Side-Chain Edits in a Minibinder Against a Glyoxalase-Family Protein

The target is a glyoxalase/fosfomycin resistance/dioxygenase domain-containing protein from Betaproteobacteria, possibly just one domain of it, and the starting design is a 67-residue minibinder. Every structure and binding effect described here is computed rather than measured.

Target sequence: MPQISPYLSFDGDCAEAMRFYERVLGGKLVALMTYGEGPPELQATVPVAFHGRVLHACLDLDGQTLMASDTAGEACGGPYEGQKGVSLALTYPTVSDAQRVFQALSEHGKVVMPMQRTFWAETFGMAVDQYGTSWLINGGAMS

Starting design: SEAEENRRTLRRLARSLRRRARGFRNKRSAEFFLARVVRIVRRAYGDTEEFREFEREIRRIIRENRQ

This is the structural model for those sequences.
């Protein structure tokens, strides 16, 4: 079976976003490298203005990975348009963990659907966080 | 020549990337990191012989990292 790992793109705030996810979701930020921290030969391939941008970041969540980077003009398709058409789903065994994480992710973002009971979960909510990532959050088993 | 200078530069880069890849705890993360670097270098150098040599070396690094 293939493995799926989310790879997020940001437009300059990847480092802040990934540190935020480490605080909120837990786990360990096992890689966070800017162009300016990379080898000089690599730095020379991008404009100096991009040296503060994140080349690669990886958050380890108990063996699962959330990877990310900042856009660096390597794409030929035009300006960064945000994250579109994708959400990351989190499932917690307990309602309390789901509620805590939802509150943290939504605090300076947007609540799309407040945490509420559904036919599949004791609590479920939808939020877009302050960095533009869309989250679906499930908590508890349905009886 | 410009091509020989580019080869030397990309060989130094490949050696640096080999060292960094060894430091990754997560092998999949290392592979995505290396793949991203290859895309950036391709943009900067084009599909030249020196770039293709670099790409082959990165493929070797990925194979070694999986062992």
């Amino acid at each position: 079976m293939p493995q799926i790992s989310p790879y997020l793109s940001f437009d300059g705030d990847c480092a802040e976003a990934m540190r935020f996810y480490e605080r909120v979701l837990g786990g360990k930020l096992v890689a966070l490298m800017t162009y300016g921290e990379g080898p000089p030969e690599l730095q020379a391939t991008v404009p100096v203005a991009f040296h503060g941008r994140v080349l690669h970041a990886c958050l380890d969540l108990d063996g699962q990975t959330l990877m990310a980077s900042d856009t660096a003009g390597e794409a030929c398709g035009g300006p960064y348009e945000g994250q579109k058409g994708v959400s990351l789903a989190l499932t917690y065994p307990t309602v309390s963990d789901a509620q805590r994480v939802f509150q943290a992710l939504s605090e300076h973002g947007k609540v799309v659907m407040p945490m509420q009971r559904t036919f599949w979960a004791e609590t479920f909510g939808m939020a877009v966080d302050q960095y533009g990532t869309s989250w679906l959050i499930n908590g508890g088993a349905m009886s | 020549s410009e091509a020989e200078e580019n080869r030397r530069t990309l060989r130094r880069l490949a050696r640096s990337l080999r060292r960094r890849a060894r430091g990754f705890r997560n092998k999949r993360s290392a592979e995505f990191f290396l793949a991203r670097v290859v895309r950036i270098v391709r943009r900067a150098y084009g599909d030249t012989e020196e770039f293709r040599e670099f790409e082959r070396e990165i493929r070797r690094i990925i194979r070694e990292n999986r062992q």

The binder meets the target with two helices and the loop between them. In its first helix, Thr9, Arg12, Leu13, Ser16 and Arg20 lie along the target's surface around Pro39 and Glu41, with Arg12 forming a salt bridge to Glu41. The loop rests Phe24 against the target's His56. The second helix crosses the target's strands, where binder residues Ser29, Phe32, Phe33 and Arg36 make contact, and continues past the target's Tyr35, Leu42 and Thr45.

Each candidate below makes one edit to the binder and is compared with the baseline, the best design up to that point.

Candidate 1. F33S replaces a phenylalanine in the binder's second helix that packs against Met33, Leu55 and His56 of the target. The candidate is predicted to bind more weakly and is set aside. Serine touches His56 and hydrogen-bonds to it, but reaches neither Met33 nor Leu55. The whole binder shifts, and Thr9, Arg12 and Leu13 lose their contacts with the target's Glu41. One hydrogen bond seems a poor exchange for a ring that covers a hydrophobic patch and may help position both helices.

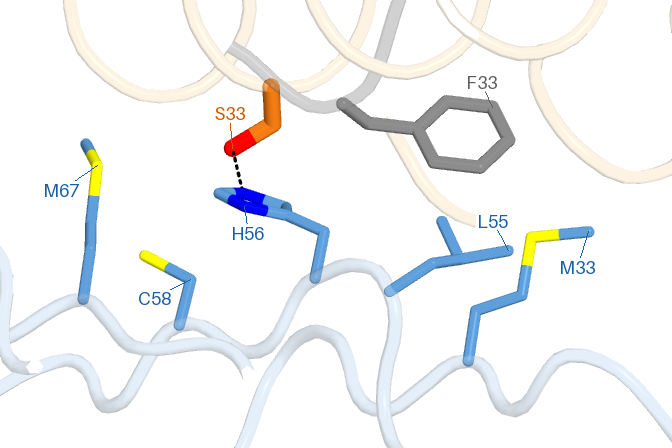
The F33S edit beside target residues Met33, Leu55 and His56, with the old side chain in gray, the new one in orange and the target's residues in blue. The close-ups each come from a single predicted structure, whose polar contacts are dashed; the text follows the consensus of the predictions, so the two can differ.

Candidate 2. V37A shortens the binder's Val37, which lies one helical turn further on and touches the target's Leu42. Predicted affinity decreases sharply, and the edit is dropped. No reliable placement of the binder emerges, so there are no new contacts to examine. The valine's two methyl groups may complete the hydrophobic packing near Leu42, although a single contact does not fully explain so large a loss.

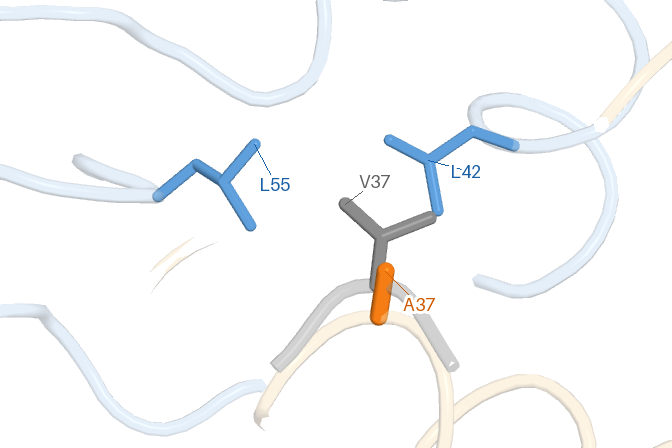
The V37A edit, shown with Leu42 and Leu55 of the target.

Candidate 3. R36L alters an arginine in the middle of the second helix. Arg36 hydrogen-bonds to the target's Tyr35 and Ser69 and to the backbone of Leu55 and Asp70, while also packing against Leu55 and Ser69. The modelled interaction gets weaker, so the arginine stays. Leucine keeps only the Leu55 contact, and the binder's Phe24 comes away from the target's His56. This site probably needs a polar tip to satisfy the hydrogen-bonding groups around it, which a purely hydrocarbon side chain cannot do.

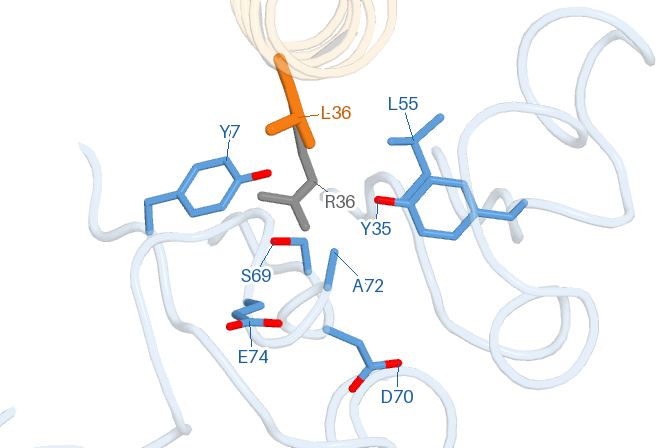
The R36L edit among target residues Tyr35, Leu55, Ser69 and Asp70.

Candidate 4. F33Y adds a hydroxyl group to the binder ring that sits against the target's Met33, Leu55 and His56. This candidate scores about level with the baseline, which is retained. Tyrosine makes the same contacts as phenylalanine, although the binder's Arg20 no longer packs against the target's Gly38 and Pro39. Preserving the six-membered ring appears to be enough, and the hydroxyl brings no evident benefit.

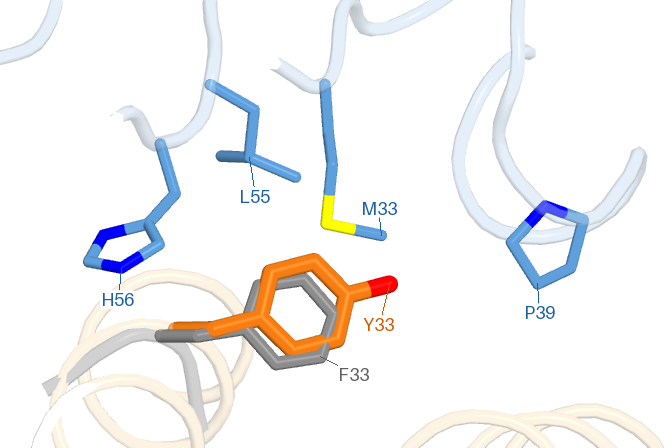
The F33Y edit, with the target's Met33, Pro39, Leu55 and His56.

Candidate 5. F33H puts histidine in place of the same phenylalanine, on the target's Met33, Leu55 and His56. The candidate scores far below the baseline and is discarded. Its position on the target cannot be predicted with confidence. Histidine is aromatic, but it is smaller and much more polar than phenylalanine, so the site likely depends on a broad hydrophobic face. The contacts do not explain why histidine fares even worse than serine.

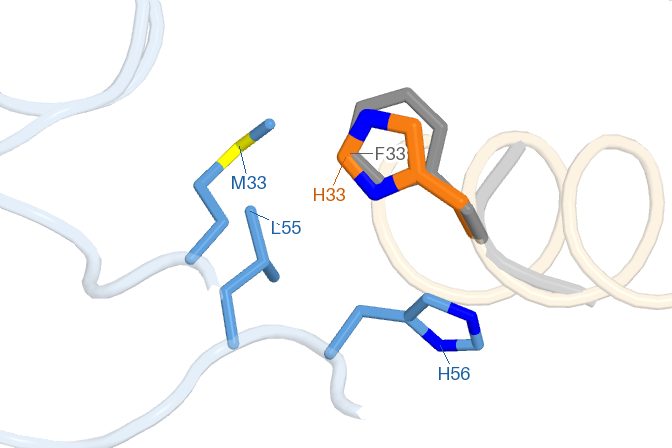
The F33H variant laid onto the earlier design's pose, near target residues Met33, Leu55 and His56.

Candidate 6. F32A removes the neighbouring ring in the second helix, which packs against the target's Tyr7 and Met67. Predicted affinity increases, and this candidate becomes the baseline. Alanine still touches Met67 but no longer reaches Tyr7. One turn away, the binder's Arg28 gains a hydrogen bond to the backbone of the target's Gly63. A plausible reading is that the phenylalanine crowds this spot and that a methyl group lets the helix settle more comfortably against the strands.

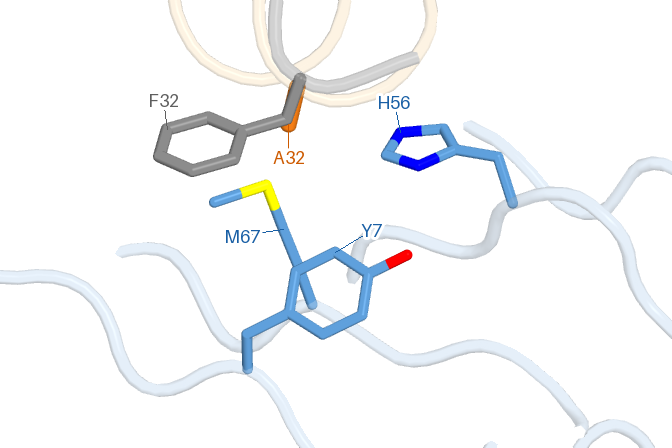
The F32A edit, shown with Tyr7, His56 and Met67 of the target.

Candidate 7. With Ala32 in place, R43Q changes an arginine further along the second helix that now only grazes the target's Ala72. The modelled interaction is essentially unchanged, and the edit is not kept. Glutamine packs against the target's Ala75, and the binder's Arg28 picks up packing with the target's Gln3. Position 43 lies at the rim of the interface, where its positive charge seems to matter little.

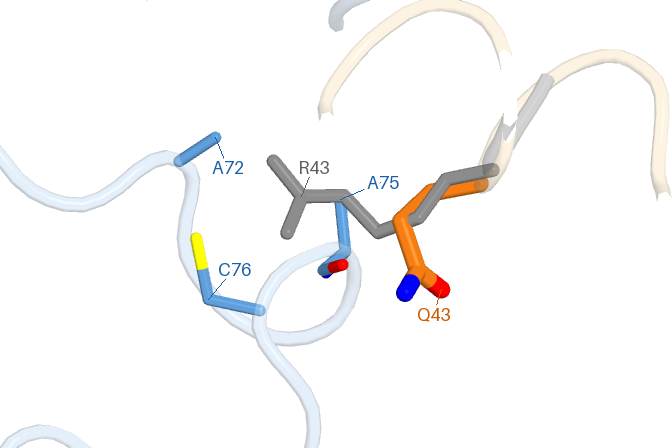
The R43Q edit beside the target's Ala72, Ala75 and Cys76.

Candidate 8. A32L enlarges the binder's Ala32, whose only partner is the target's Met67. The result is inferior by the score, and alanine remains. Leucine restores the contact with the target's Tyr7, and the binder's Val37 gains one with Leu55, but Arg28 loses its hydrogen bond to the Gly63 backbone. Phenylalanine and leucine thus both reach Tyr7, both lack that bond, and both score below alanine. The pattern suggests that bulk here interferes with the fit nearby, even while it adds contacts.

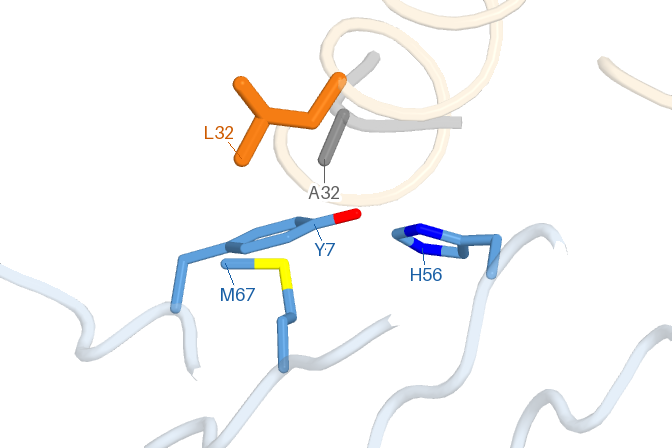
The A32L edit, with target residues Tyr7, His56 and Met67.

Candidate 9. Y45V replaces the binder's Tyr45, a second-helix residue in only marginal contact with the target's Thr45. The candidate is predicted to bind more weakly and is not carried forward. Valine has no consistent contact with the target, while the binder's Arg28 and Ile40 gain packing with the target's Gln3 and Leu42, respectively. These changes do not account for the loss. The tyrosine may support the binder's own fold, or the branched valine may suit the helix less well.

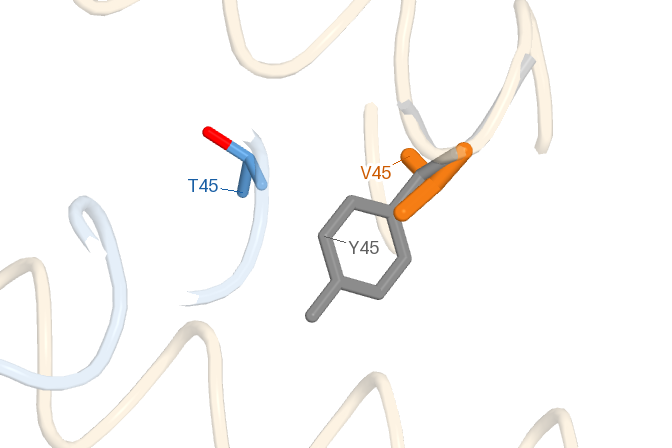
The Y45V edit next to Thr45 of the target.

Candidate 10. N26I changes an asparagine in the binder's loop that lightly brushes the target's Val30 and Thr65. This candidate scores above the baseline and takes its place. Isoleucine packs against the target's Asp60 and Thr65. The binder's Arg28 adds hydrogen bonds to the target's Ser5 and Thr65, and Ile40 picks up a contact with Leu42. The branched hydrophobic side chain probably fills space that asparagine uses poorly, and it may steady the start of the second helix so that Arg28 can reach more partners.

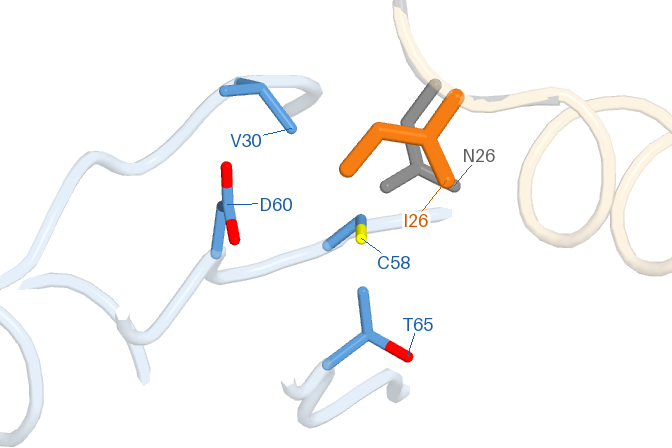
The N26I edit among target residues Val30, Cys58, Asp60 and Thr65.

Candidate 11. On the design carrying Ile26 and Ala32, R20I replaces an arginine in the first helix. Arg20 hydrogen-bonds to the backbone of the target's Glu37 and packs against Gly38 and Pro39. The candidate is predicted to bind more tightly and becomes the new baseline. Isoleucine keeps only the Pro39 contact, so the gain does not come from additional partners. A compact hydrophobic group may suit the proline ring better than a long, flexible, charged one, and an exposed hydrogen bond is often worth little because water competes for it.

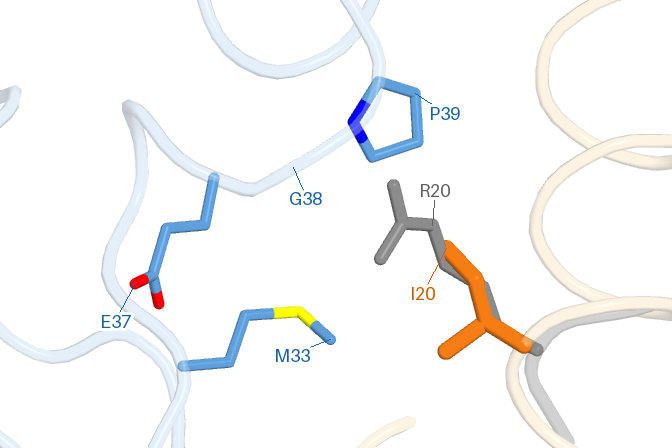
The R20I edit, shown with the target's Glu37, Gly38 and Pro39.

Candidate 12. R28H edits the arginine at the start of the second helix. It now hydrogen-bonds to the target's Gln3, Ser5 and Thr65 and to the Gly63 backbone, and packs against Thr65. Predicted affinity holds about steady, and the baseline keeps its arginine. Histidine retains the bonds to Ser5 and Thr65 and packs against Thr65 and Met67. The new packing may offset the lost bonds, or those bonds may contribute little. Either way, the Gly63 bond seen with Ala32 looks dispensable here, and it may be more a sign of good fit than its cause.

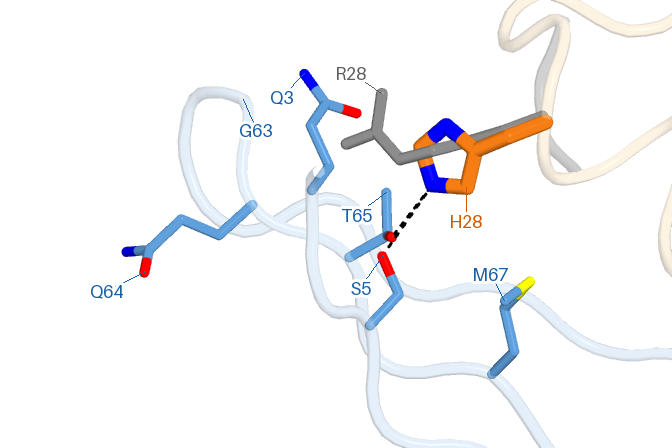
The R28H edit, with target residues Gln3, Ser5, Gly63, Thr65 and Met67.

Candidate 13. I40Y introduces a large aromatic side chain in the second helix, where the binder's Ile40 packs against the target's Tyr35. The modelled interaction gets much weaker, and the edit is rejected. The new tyrosine hydrogen-bonds to Tyr35 and packs against Tyr35, Leu55 and Ala72. Elsewhere, the binder's Leu13 and Ala32 gain contacts with the target's Leu42 and Tyr7, while Arg28 stops packing against Thr65. These mostly added contacts do not explain the loss, though a ring too large for the space could strain the fit along the helix.

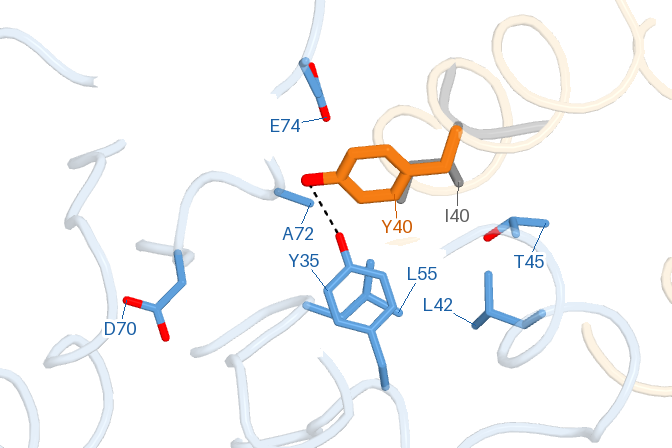
The I40Y edit among the target's Tyr35, Leu55 and Ala72.

Candidate 14. E2L exchanges a glutamate for leucine near the binder's amino terminus, where it has no regular contact with the target. The score shows no real difference, and the baseline stands. Leucine finds no partner either, so the added hydrophobic surface presumably has nothing to pack against.

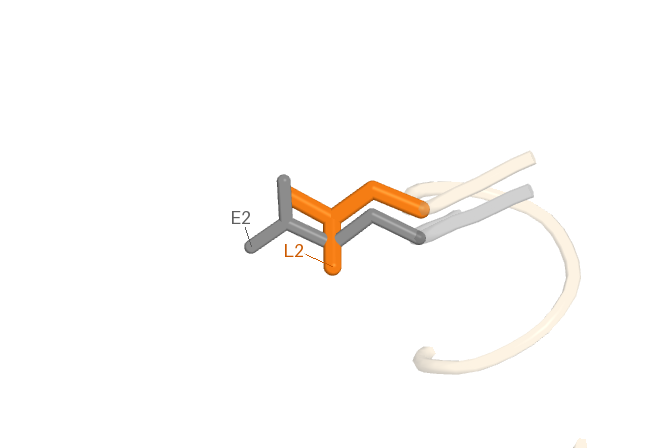
The E2L edit, with no target residue close enough to be drawn.

Candidate 15. R36K substitutes lysine for the binder arginine that hydrogen-bonds to the target's Tyr35 and Ser69 and to the backbone of Leu55 and Asp70. The candidate is predicted to bind about as tightly as the baseline, and arginine is kept. Lysine preserves the packing against Leu55 and Ser69 and the bonds to Ser69 and the Asp70 backbone. It gives up the other hydrogen bonds but forms a salt bridge with the target's Glu74. Taken with the leucine result, this suggests that the site favors a long side chain ending in a positively charged hydrogen-bond donor.

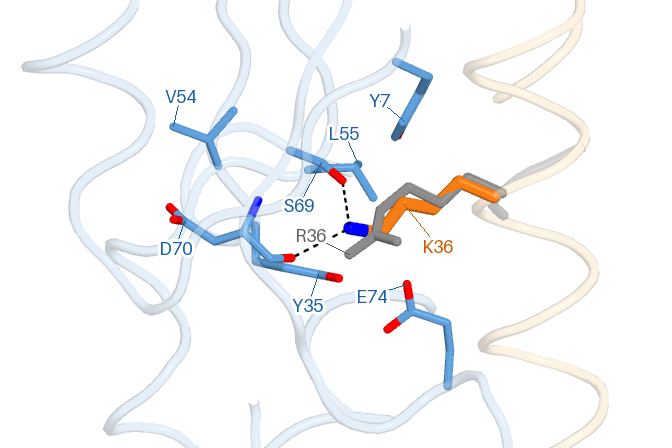
The R36K edit, shown with target residues Tyr35, Leu55, Ser69, Asp70 and Glu74.

Candidate 16. A3E adds a negative charge at the start of the first helix, where the binder's Ala3 makes no lasting contact with the target. The modelled interaction is neither clearly stronger nor clearly weaker, so the edit is left out. Glutamate also stays clear of the target, consistent with this end of the helix lying outside the interface.

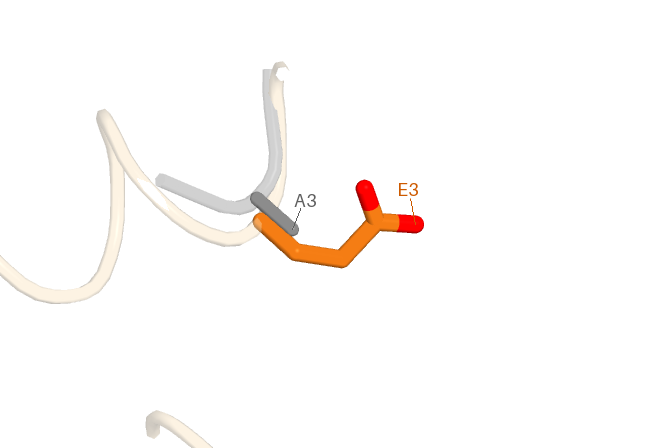
The A3E edit, with no target residue near enough to appear.

Candidate 17. F33H is now made in the design carrying Ile20, Ile26 and Ala32, where the binder's Phe33 still packs against the target's Met33, Leu55 and His56. Predicted affinity decreases steeply, and phenylalanine stays. Once again, no dependable arrangement of the complex is found. The gains made elsewhere apparently cannot compensate for a smaller, polar ring on this patch.

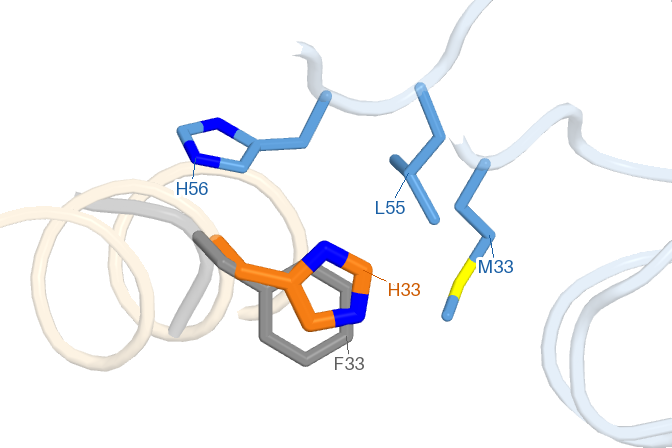
The F33H variant superimposed on the earlier design's pose, beside the target's Met33, Leu55 and His56.

Candidate 18. R43G removes the side chain of the binder's Arg43, which at this stage just skims the target's Gly73, Ala75 and Cys76. The candidate scores much the same as the baseline and is not adopted. Glycine makes no steady contact with the target. As with glutamine, the result suggests that this side chain adds little to the interface.

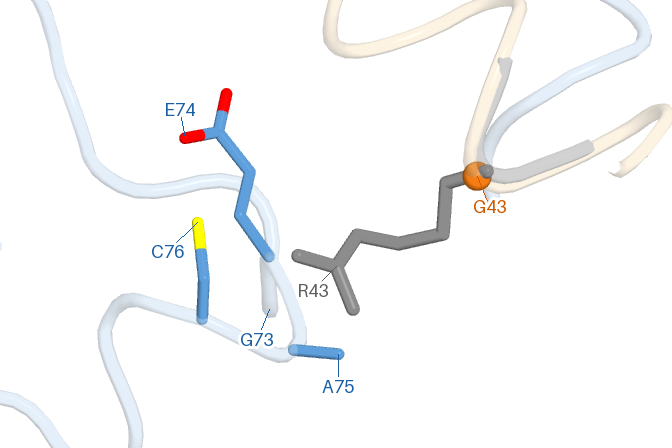
The R43G edit next to target residues Gly73, Glu74, Ala75 and Cys76.

The best design overall is candidate 11, which carries R20I/N26I/F32A. It is predicted to bind far more tightly than the starting design, and its interface is modelled with confidence.

Final design: SEAEENRRTLRRLARSLRRIARGFRIKRSAEAFLARVVRIVRRAYGDTEEFREFEREIRRIIRENRQ

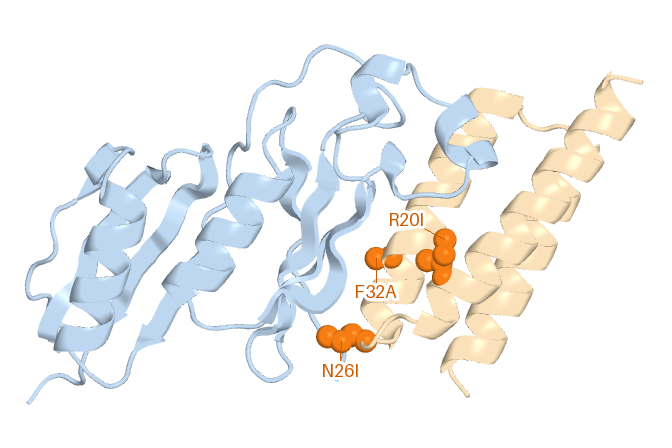
The whole final complex, with the target in pale blue, the binder in pale orange and the side chains that differ from the start as orange spheres.

On this target, the predictions favor an interface built around the binder's second helix. Position 33 calls for phenylalanine or tyrosine against the target's Met33, Leu55 and His56. Position 36 calls for arginine or lysine, reaching the target's Ser69 and the Asp70 backbone. Valine at 37 and isoleucine at 40 supply medium-sized hydrophobic groups for the target's Leu42 and Tyr35, while position 32 does best with a small alanine over Met67.

Around that core, the predictions favor isoleucine at binder position 26, against the target's Val30, Asp60 and Thr65, and at position 20, against Pro39. Either arginine or histidine serves at position 28, bonding to the target's Ser5 and Thr65. The contacts of the binder's Ser29 with His56 and of Arg12 with Glu41 persist in the final design, but neither residue is tested by an edit. Binder positions 2, 3 and 43 tolerate the changes tried.

The changes to avoid, by these predictions, are serine or histidine at 33, leucine at 36, alanine at 37, tyrosine at 40, bulky side chains at 32 and valine in place of the binder's Tyr45. Matching the size and polarity of each side chain to its site appears to count for more than adding contacts.